Researcher: How can a nanobody grip a surface where tyrosines and isoleucines sit among charged side chains, so that covering the greasy groups risks stripping water from the polar ones? The site spans helices and loops of a RES domain-containing protein from Flavobacterium.

The target sequence is: MTSFKKSDLKYENQYVWKRDSGDGPYIGKIDRDRLDRNEGYEVLYFANSNLSSTSTVRDLHKFEDLIRELPSREVMKENIIKYIRDNW

The starting nanobody is: QVQLQESGGGLVQPGGSLRLSCAASGFTFSYHVMYWVRQAPEKGLEWVSTILALLGGKYYKDSVKGRFTVSRDNAKNTLYLQMNSLKPEDAAQYYCATNAIYGDEVDLYRGQGTQVTVSS

This is the structural model for those sequences.
């Protein structure tokens, strides 16, 4: 299994990293169709859910860059993925 | 409350088939990569198969390619593993799993598993 970690992210130091102490493991936001592209755990989870076992750190950085190309009002995961697929 | 519930294990002869199911609840199933992993007694977890979330894609451990097929039904929040041409080395506790982040590391969140036994 391919697993990217926080330190693999191109924009690690630009994301907000929200976690409460004592919370259980982060499994992504339950029942959300929306991605907060400024939240590091959301982006990390999204990348690890959509990149393959053969993906490289360069592929991860391309994934991040493509998310950032979209207008800030585009928050729907399905639309973001369509853009990434179409511009890969 | 995230829950993963595996079922469909059992006893089969070599060359037989089983279909495993994993009922998921407590999260938006279609946005999560899903895995099948297995564990034989006194062995570590072994990755078997991956099915990606929205981008799609299915991946298999080399020893199961052509024999196992992973699939998902997002409308039913259910993951499947069709296992054909079963061999004694496939006997294990099978778990469905998804990604979880523990601190800075990605690891598995898995169900209780279902036992697959292959007897000659």
């Amino acid at each position: 299994m391919t697993s990217f970690k926080k330190s693999d992210l191109k924009y690690e130091n630009q994301y907000v990293w929200k976690r409460d102490s004592g919370d259980g493991p982060y499994i992504g936001k339950i029942d959300r169709d929306r991605l907060d592209r400024n939240e590091g755990y959301e982006v990390l989870y999204f990348a690890n859910s959509n990149l393959s076992s053969t993906s490289t750190v360069r592929d991860l950085h391309k994934f991040e860059d493509l998310i950032r190309e979209l207008p800030s009002r585009e928050v729907m995961k399905e639309n973001i993925i369509k853009y990434i697929r179409d511009n890969w | 409350q995230v829950q993963l519930q595996e079922s469909g294990g059992g006893l089969v002869q070599p060359g037989g088939s089983l279909r495993l199911s994993c009922a998921a609840s407590g999260f938006t199933f279609s946005y999560h990569v899903m895995y099948w992993v297995r564990q034989a007694p006194e062995k570590g977890l072994e990755w078997v198969s991956t099915i990606l979330a929205l981008l799609g894609g299915k991946y298999y451990k080399d020893s199961v390619k052509g024999r196992f097929t992973v699939s998902r039904d997002n409308a039913k929040n259910t993951l499947y593993l069709q296992m054909n041409s079963l061999k004694p080395e496939d006997a294990a506790q099978y778990y469905c799993a998804t990604n979880a982040i523990y601190g800075d590391e990605v690891d598995l969140y898995r169900g209780q598993g279902t036992q697959v036994t292959v007897s000659s």

Modeller: The structures and binding effects here are all predictions, not experimental findings. Numbering runs sequentially along each chain, without an antibody scheme, and residues are the binder's unless I assign them to the target. Each candidate is compared with the parent, the best design so far.

Researcher: What about Ala53 to Ser with Ile101 to Ser?

Modeller: In CDR2, Ala53 makes a backbone hydrogen bond with target Ser49. In CDR3, Ile101 does likewise with target Tyr26 and nestles among the target's Tyr26, Tyr41, Leu44 and Tyr45. This candidate is expected to be a weaker binder, and has no reliable pose. Serine probably leaves that hydrophobic pocket unfilled, though either swap could contribute.

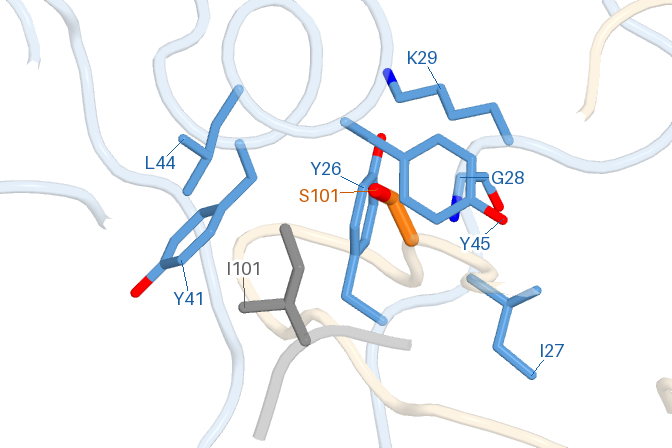
Ile101 to Ser on the parent's pose, with the old side chain gray, the new one orange, and target residues including Tyr26, Tyr41 and Tyr45 blue. Only one of the repeated predictions is pictured each time, with dashes for its possible hydrogen bonds; only those that persist from model to model count as bonds in the text.

Researcher: And Ser30 to Arg with Leu55 to Glu?

Modeller: Ser30, in CDR1, has no lasting contact, while Leu55, in CDR2, rests against target Asn50 and Ile81. The pair is expected to make a stronger binder and becomes the parent. The pose shifts, Arg30 forms a salt bridge with target Asp33, and Glu55 holds no steady contact. The new charge pair may outweigh the lost leucine packing.

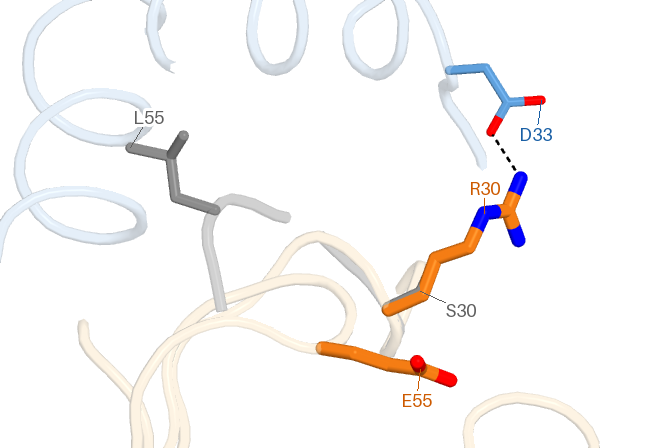
Ser30 to Arg and Leu55 to Glu, with target Asp33 and the old binder laid onto the new pose.

Researcher: What does Gly103 to Asp do?

Modeller: Gly103, in CDR3, only grazes target Tyr41. A much weaker binder is expected, with no dependable placement on the target. The loop may need glycine's flexibility, or the acid may be repelled by nearby target Asp20 and Asp23.

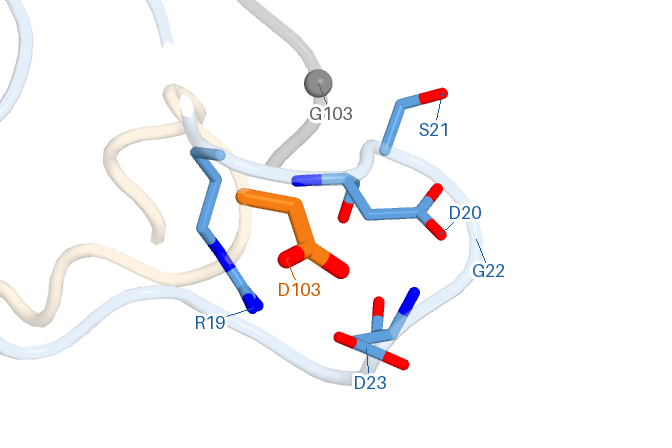
Gly103 to Asp on the parent's pose, beside target Arg19, Asp20 and Asp23.

Researcher: How about Tyr31 to Ala with Asp104 to Trp?

Modeller: Tyr31, in CDR1, lies against target Asp33, Lys77, Glu78 and Ile81, and Asp104, in CDR3, hydrogen-bonds to target Tyr41. This is expected to be a far weaker binder, and its pose is uncertain. Alanine removes a broad packing surface and tryptophan puts bulk in a polar spot, so either could be responsible.

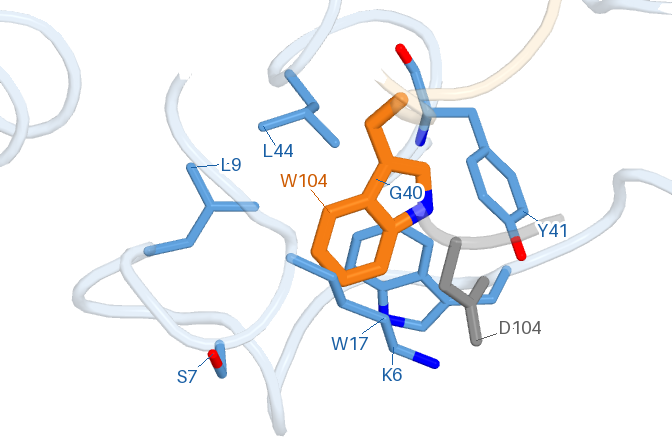
Asp104 to Trp on the parent's pose, near target Lys6, Tyr41 and Leu44.

Researcher: And His32 to Ile with Tyr35 to Asn?

Modeller: Both are in CDR1. His32 hydrogen-bonds to target Tyr45 and the backbone of target Ile27, while Tyr35 leans on target Met1. The result is expected to be a weaker binder. Ile32 still touches target Tyr45 but cannot make those bonds, and Asn35 scarcely reaches the methionine. Both losses plausibly matter.

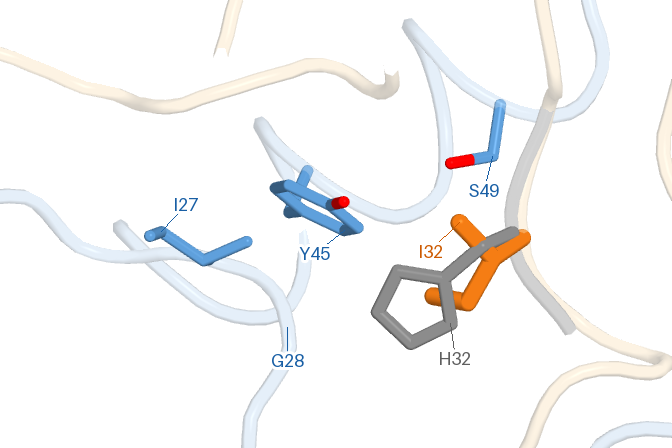
His32 to Ile, with target Ile27, Tyr45 and Ser49.

Researcher: What happens with Tyr31 to Asp and Asn99 to Tyr?

Modeller: Tyr31 covers the patch around target Asp33 and Glu78. Asn99, in CDR3, hydrogen-bonds to the backbone of target Asn48 and, through its own backbone, to target Tyr45. A much weaker binder is expected, and no trustworthy pose emerges. Asp31 may meet like charges, and Tyr99 may crowd the target helix.

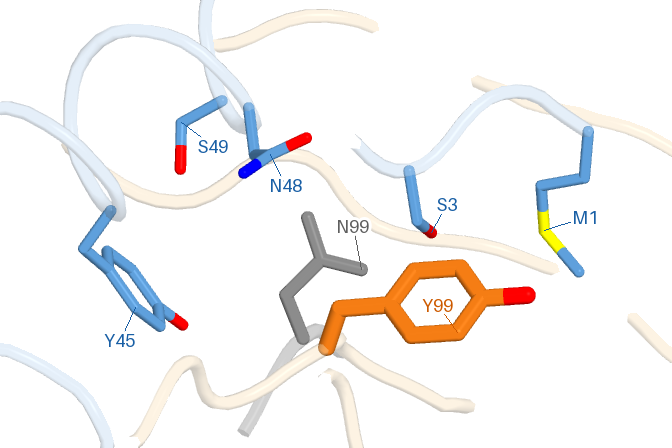
Asn99 to Tyr on the parent's pose, beside target Tyr45, Asn48 and Ser49.

Researcher: And Tyr31 to Trp with Ala53 to Gln?

Modeller: Tyr31 occupies that same patch, and Ala53 pairs its backbone with target Ser49. The candidate is expected to be a weaker binder. Yet Trp31 hydrogen-bonds to target Asp33 and reaches target Phe46, while Gln53 bonds to target Asn50. Elsewhere, Leu54 loses target Ile81 and Asp104 trades its bond to target Tyr41 for a backbone bond with target Lys6, so the larger residues may disturb the overall fit.

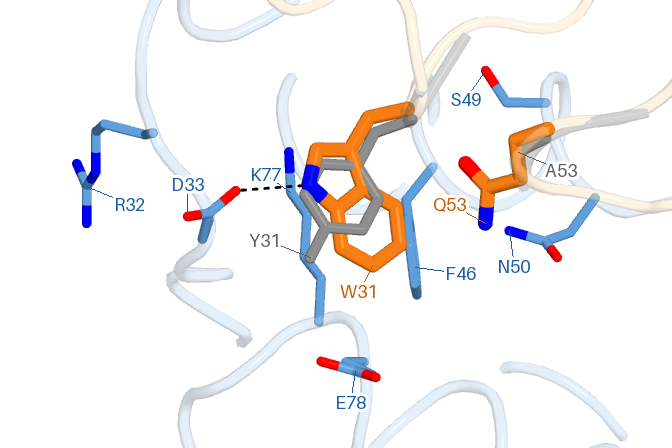
Tyr31 to Trp and Ala53 to Gln, with target Asp33, Phe46, Ser49 and Asn50.

Researcher: What about Asn99 to Gly alone?

Modeller: Asn99 links target Tyr45 and Asn48. With glycine there, the design is expected to be a far weaker binder and cannot be placed confidently. This swap isolates the position, suggesting that asparagine's compact amide both grips the helix and steadies CDR3.

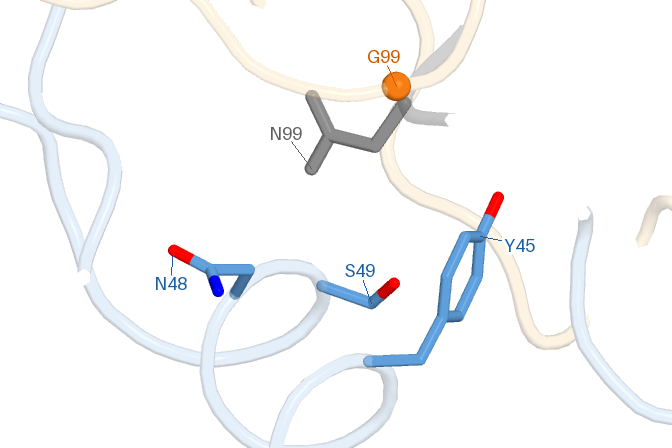
Asn99 to Gly on the parent's pose, with target Tyr45, Asn48 and Ser49.

Researcher: And His32 to Tyr?

Modeller: His32 bridges target Ile27 and Tyr45. This candidate is expected to bind about as well as the parent, which is retained. Tyr32 keeps the bond to the backbone of target Ile27 and presses against both residues, but loses the bond to target Tyr45. Neighboring contacts come and go. A polar ring seems able to do much of histidine's job.

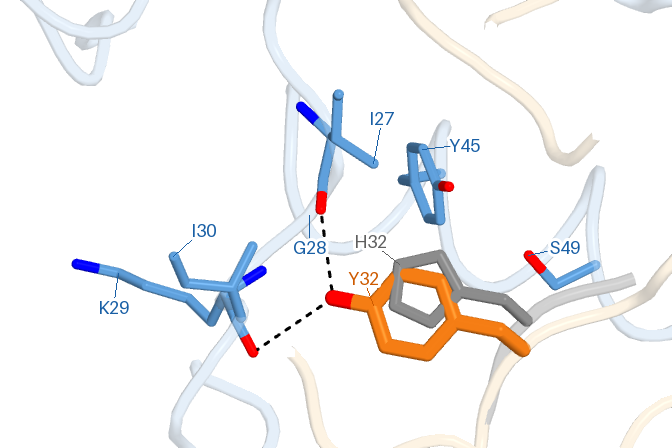
His32 to Tyr, with target Ile27, Ile30 and Tyr45.

Researcher: How does Tyr31 to Glu with Thr98 to Asn fare?

Modeller: Tyr31's neighbors include target Asp33 and Glu78, while Thr98, in CDR3, just brushes target Ile27 and Tyr45. The expectation is a much weaker binder, without a settled pose. Losing the ring and adding an acid among acids is a plausible cause, but Asn98 could share the blame.

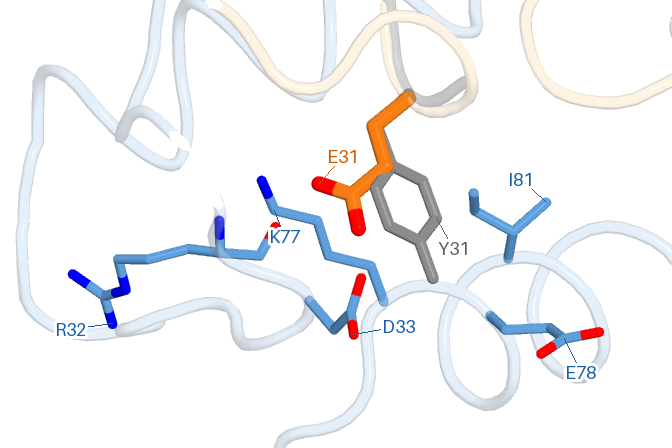
Tyr31 to Glu on the parent's pose, near target Asp33, Lys77, Glu78 and Ile81.

Researcher: And Val33 to Ala with Glu105 to Asp?

Modeller: Val33, in CDR1, touches target Ser49, and Glu105, in CDR3, has no regular partner. This is expected to be a stronger binder, so both swaps carry forward. Ala33 keeps the serine contact, Asp105 remains free, and Val106 now meets target Leu44. Shorter side chains may let CDR3 settle closer, though neither swap can take sole credit.

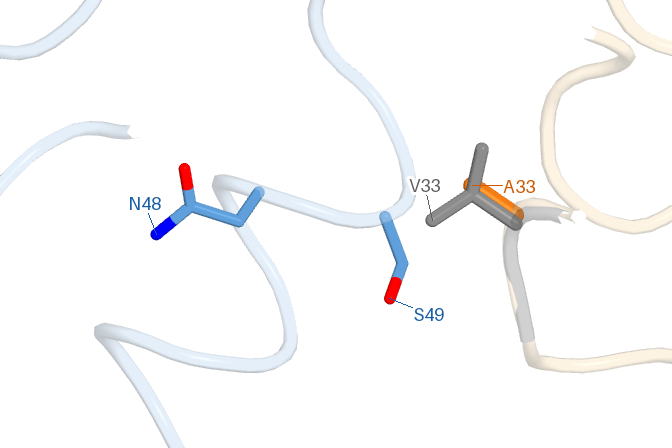
Val33 to Ala, with target Asn48 and Ser49.

Researcher: What about Tyr35 to Ile with Thr98 to Ile?

Modeller: In this parent, Tyr35 skims target Met1 and Asn48, and Thr98 hydrogen-bonds to target Tyr45. A weaker binder is expected. Ile35 contacts target Met1 and Ile98 contacts target Ile27, but the threonine's bond disappears, along with Ala100's contact with target Ile27 and Val106's with target Leu44. The added hydrophobic contact apparently fails to repay the disturbance to CDR3.

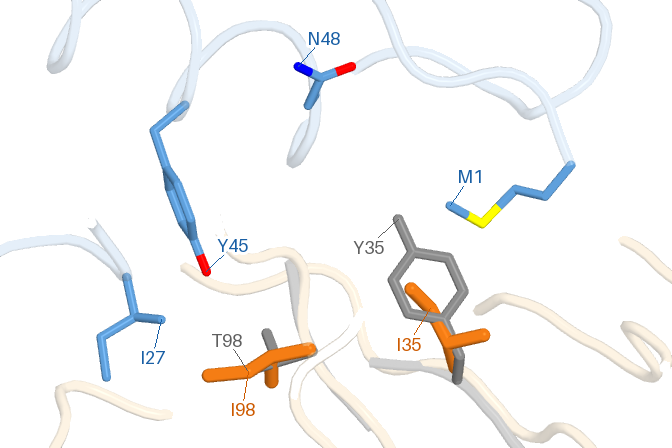
Tyr35 to Ile and Thr98 to Ile, with target Met1, Ile27, Tyr45 and Asn48.

Researcher: And Phe29 to Ile?

Modeller: Phe29, in CDR1, makes no sustained contact with the target. The candidate is expected to be a much stronger binder and becomes the parent. Ile29 makes none either, but Arg30 moves its salt bridge from target Asp33 to target Glu78, Tyr31 exchanges target Lys77 for target Arg32, and Leu54 picks up that lysine. The swap may reshape CDR1 from within, although the contacts alone don't explain so large a gain.

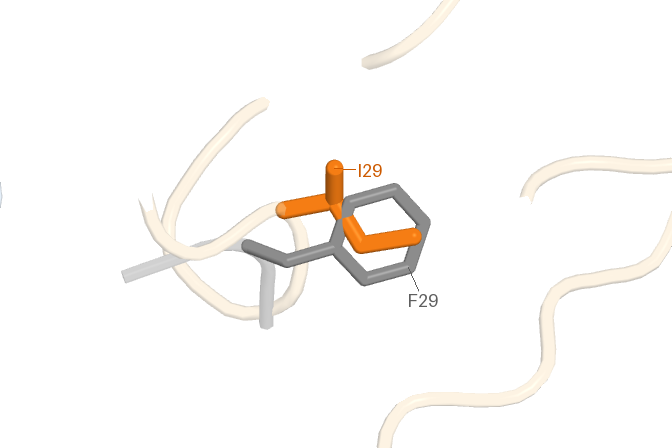
Phe29 to Ile, with no target residue close enough to be drawn.

Researcher: What do Glu55 to Val and Tyr102 to Arg do?

Modeller: Glu55 hardly reaches target Arg85, whereas Tyr102, in CDR3, sits against target Pro25. Together the swaps are expected to give a weaker binder. Val55 stays marginal, Arg102 only brushes target Arg19 and Pro25, and the backbones of Ala53 and Leu54 lose their bonds to target Arg85. Those bonds and the ring's fit against proline may both count.

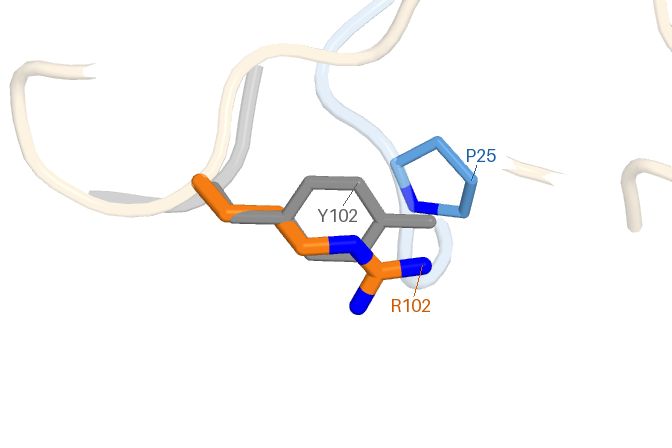
Tyr102 to Arg, with target Pro25.

Researcher: And Arg30 to Asn with Ala53 to Asn?

Modeller: Arg30 pairs with target Glu78, and Ala53's backbone bonds to target Ser49 and Arg85. This one is expected to be a far weaker binder. Asn53 keeps those bonds and adds one to target Asn50, but Asn30 finds no steady partner, and Asp104 loses its salt bridge to target Lys6 and its bond to target Tyr41. Losing two charge pairs is the likely cost.

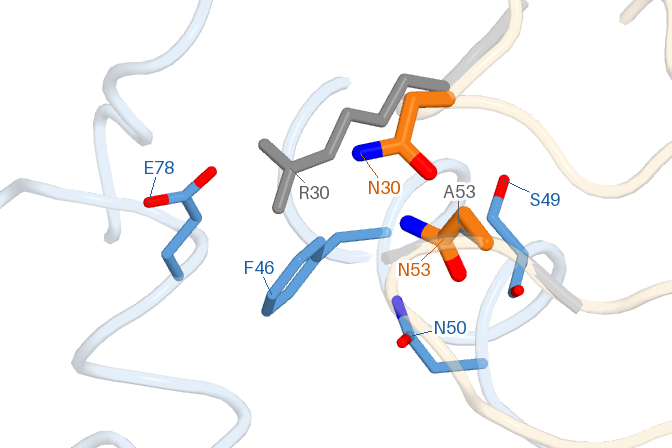
Arg30 to Asn and Ala53 to Asn, with target Ser49, Asn50 and Glu78.

Researcher: How about Leu52 to Phe?

Modeller: Leu52, in CDR2, lies along target Asn50 and Leu51. Phenylalanine is expected to make a weaker binder. Its ring also reaches target Ser49 and Ser52, but Ala53 loses its backbone bond and packing with the former, and Tyr59 loses the latter. The extra bulk seems to push its neighbors away.

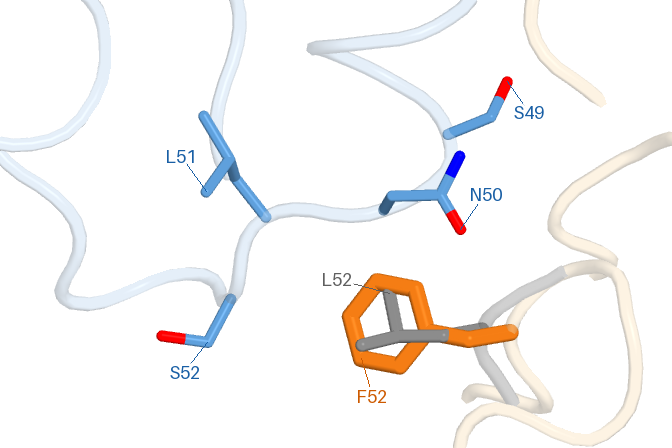
Leu52 to Phe, with target Ser49, Asn50, Leu51 and Ser52.

Researcher: Which design comes out best overall?

Modeller: The one carrying Phe29 to Ile, Ser30 to Arg, Val33 to Ala, Leu55 to Glu and Glu105 to Asp. It is expected to be a much stronger binder than the start, and its interface is predicted with confidence.

Its sequence is: QVQLQESGGGLVQPGGSLRLSCAASGFTIRYHAMYWVRQAPEKGLEWVSTILALEGGKYYKDSVKGRFTVSRDNAKNTLYLQMNSLKPEDAAQYYCATNAIYGDDVDLYRGQGTQVTVSS

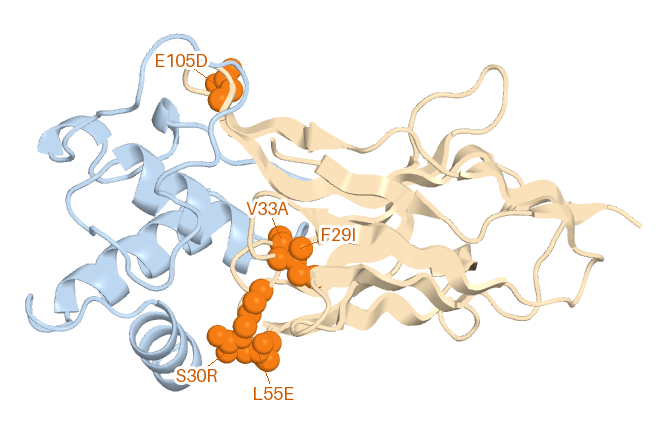
The whole final complex, with the target pale blue, the binder pale orange, and side chains that differ from the start as orange spheres.

Researcher: So what does this target want from a binder?

Modeller: In CDR3, the predictions favor hydrophobic Ile101 among the target's tyrosines, the compact amide of Asn99 against the helix, and glycine at 103. They also favor a ring at 102 beside target Pro25 and an acid at 104 near target Lys6 and Tyr41.

In CDR1, they favor isoleucine at 29, a positive charge at 30 within reach of the target's acids, tyrosine at 31, a hydrogen-bonding ring at 32 and a small residue at 33. In CDR2, Leu52 and Ala53 preserve the backbone pairing with target Ser49. Single swaps support the preferences at 29, 52, 99 and 103, and the tolerance for tyrosine at 32. The rest are inferred from paired swaps and contacts.

The predictions argue against acids at 31 and 103, extra bulk at 52 and 53, and new local contacts that come at the cost of a neighbor's hydrogen bonds or salt bridges.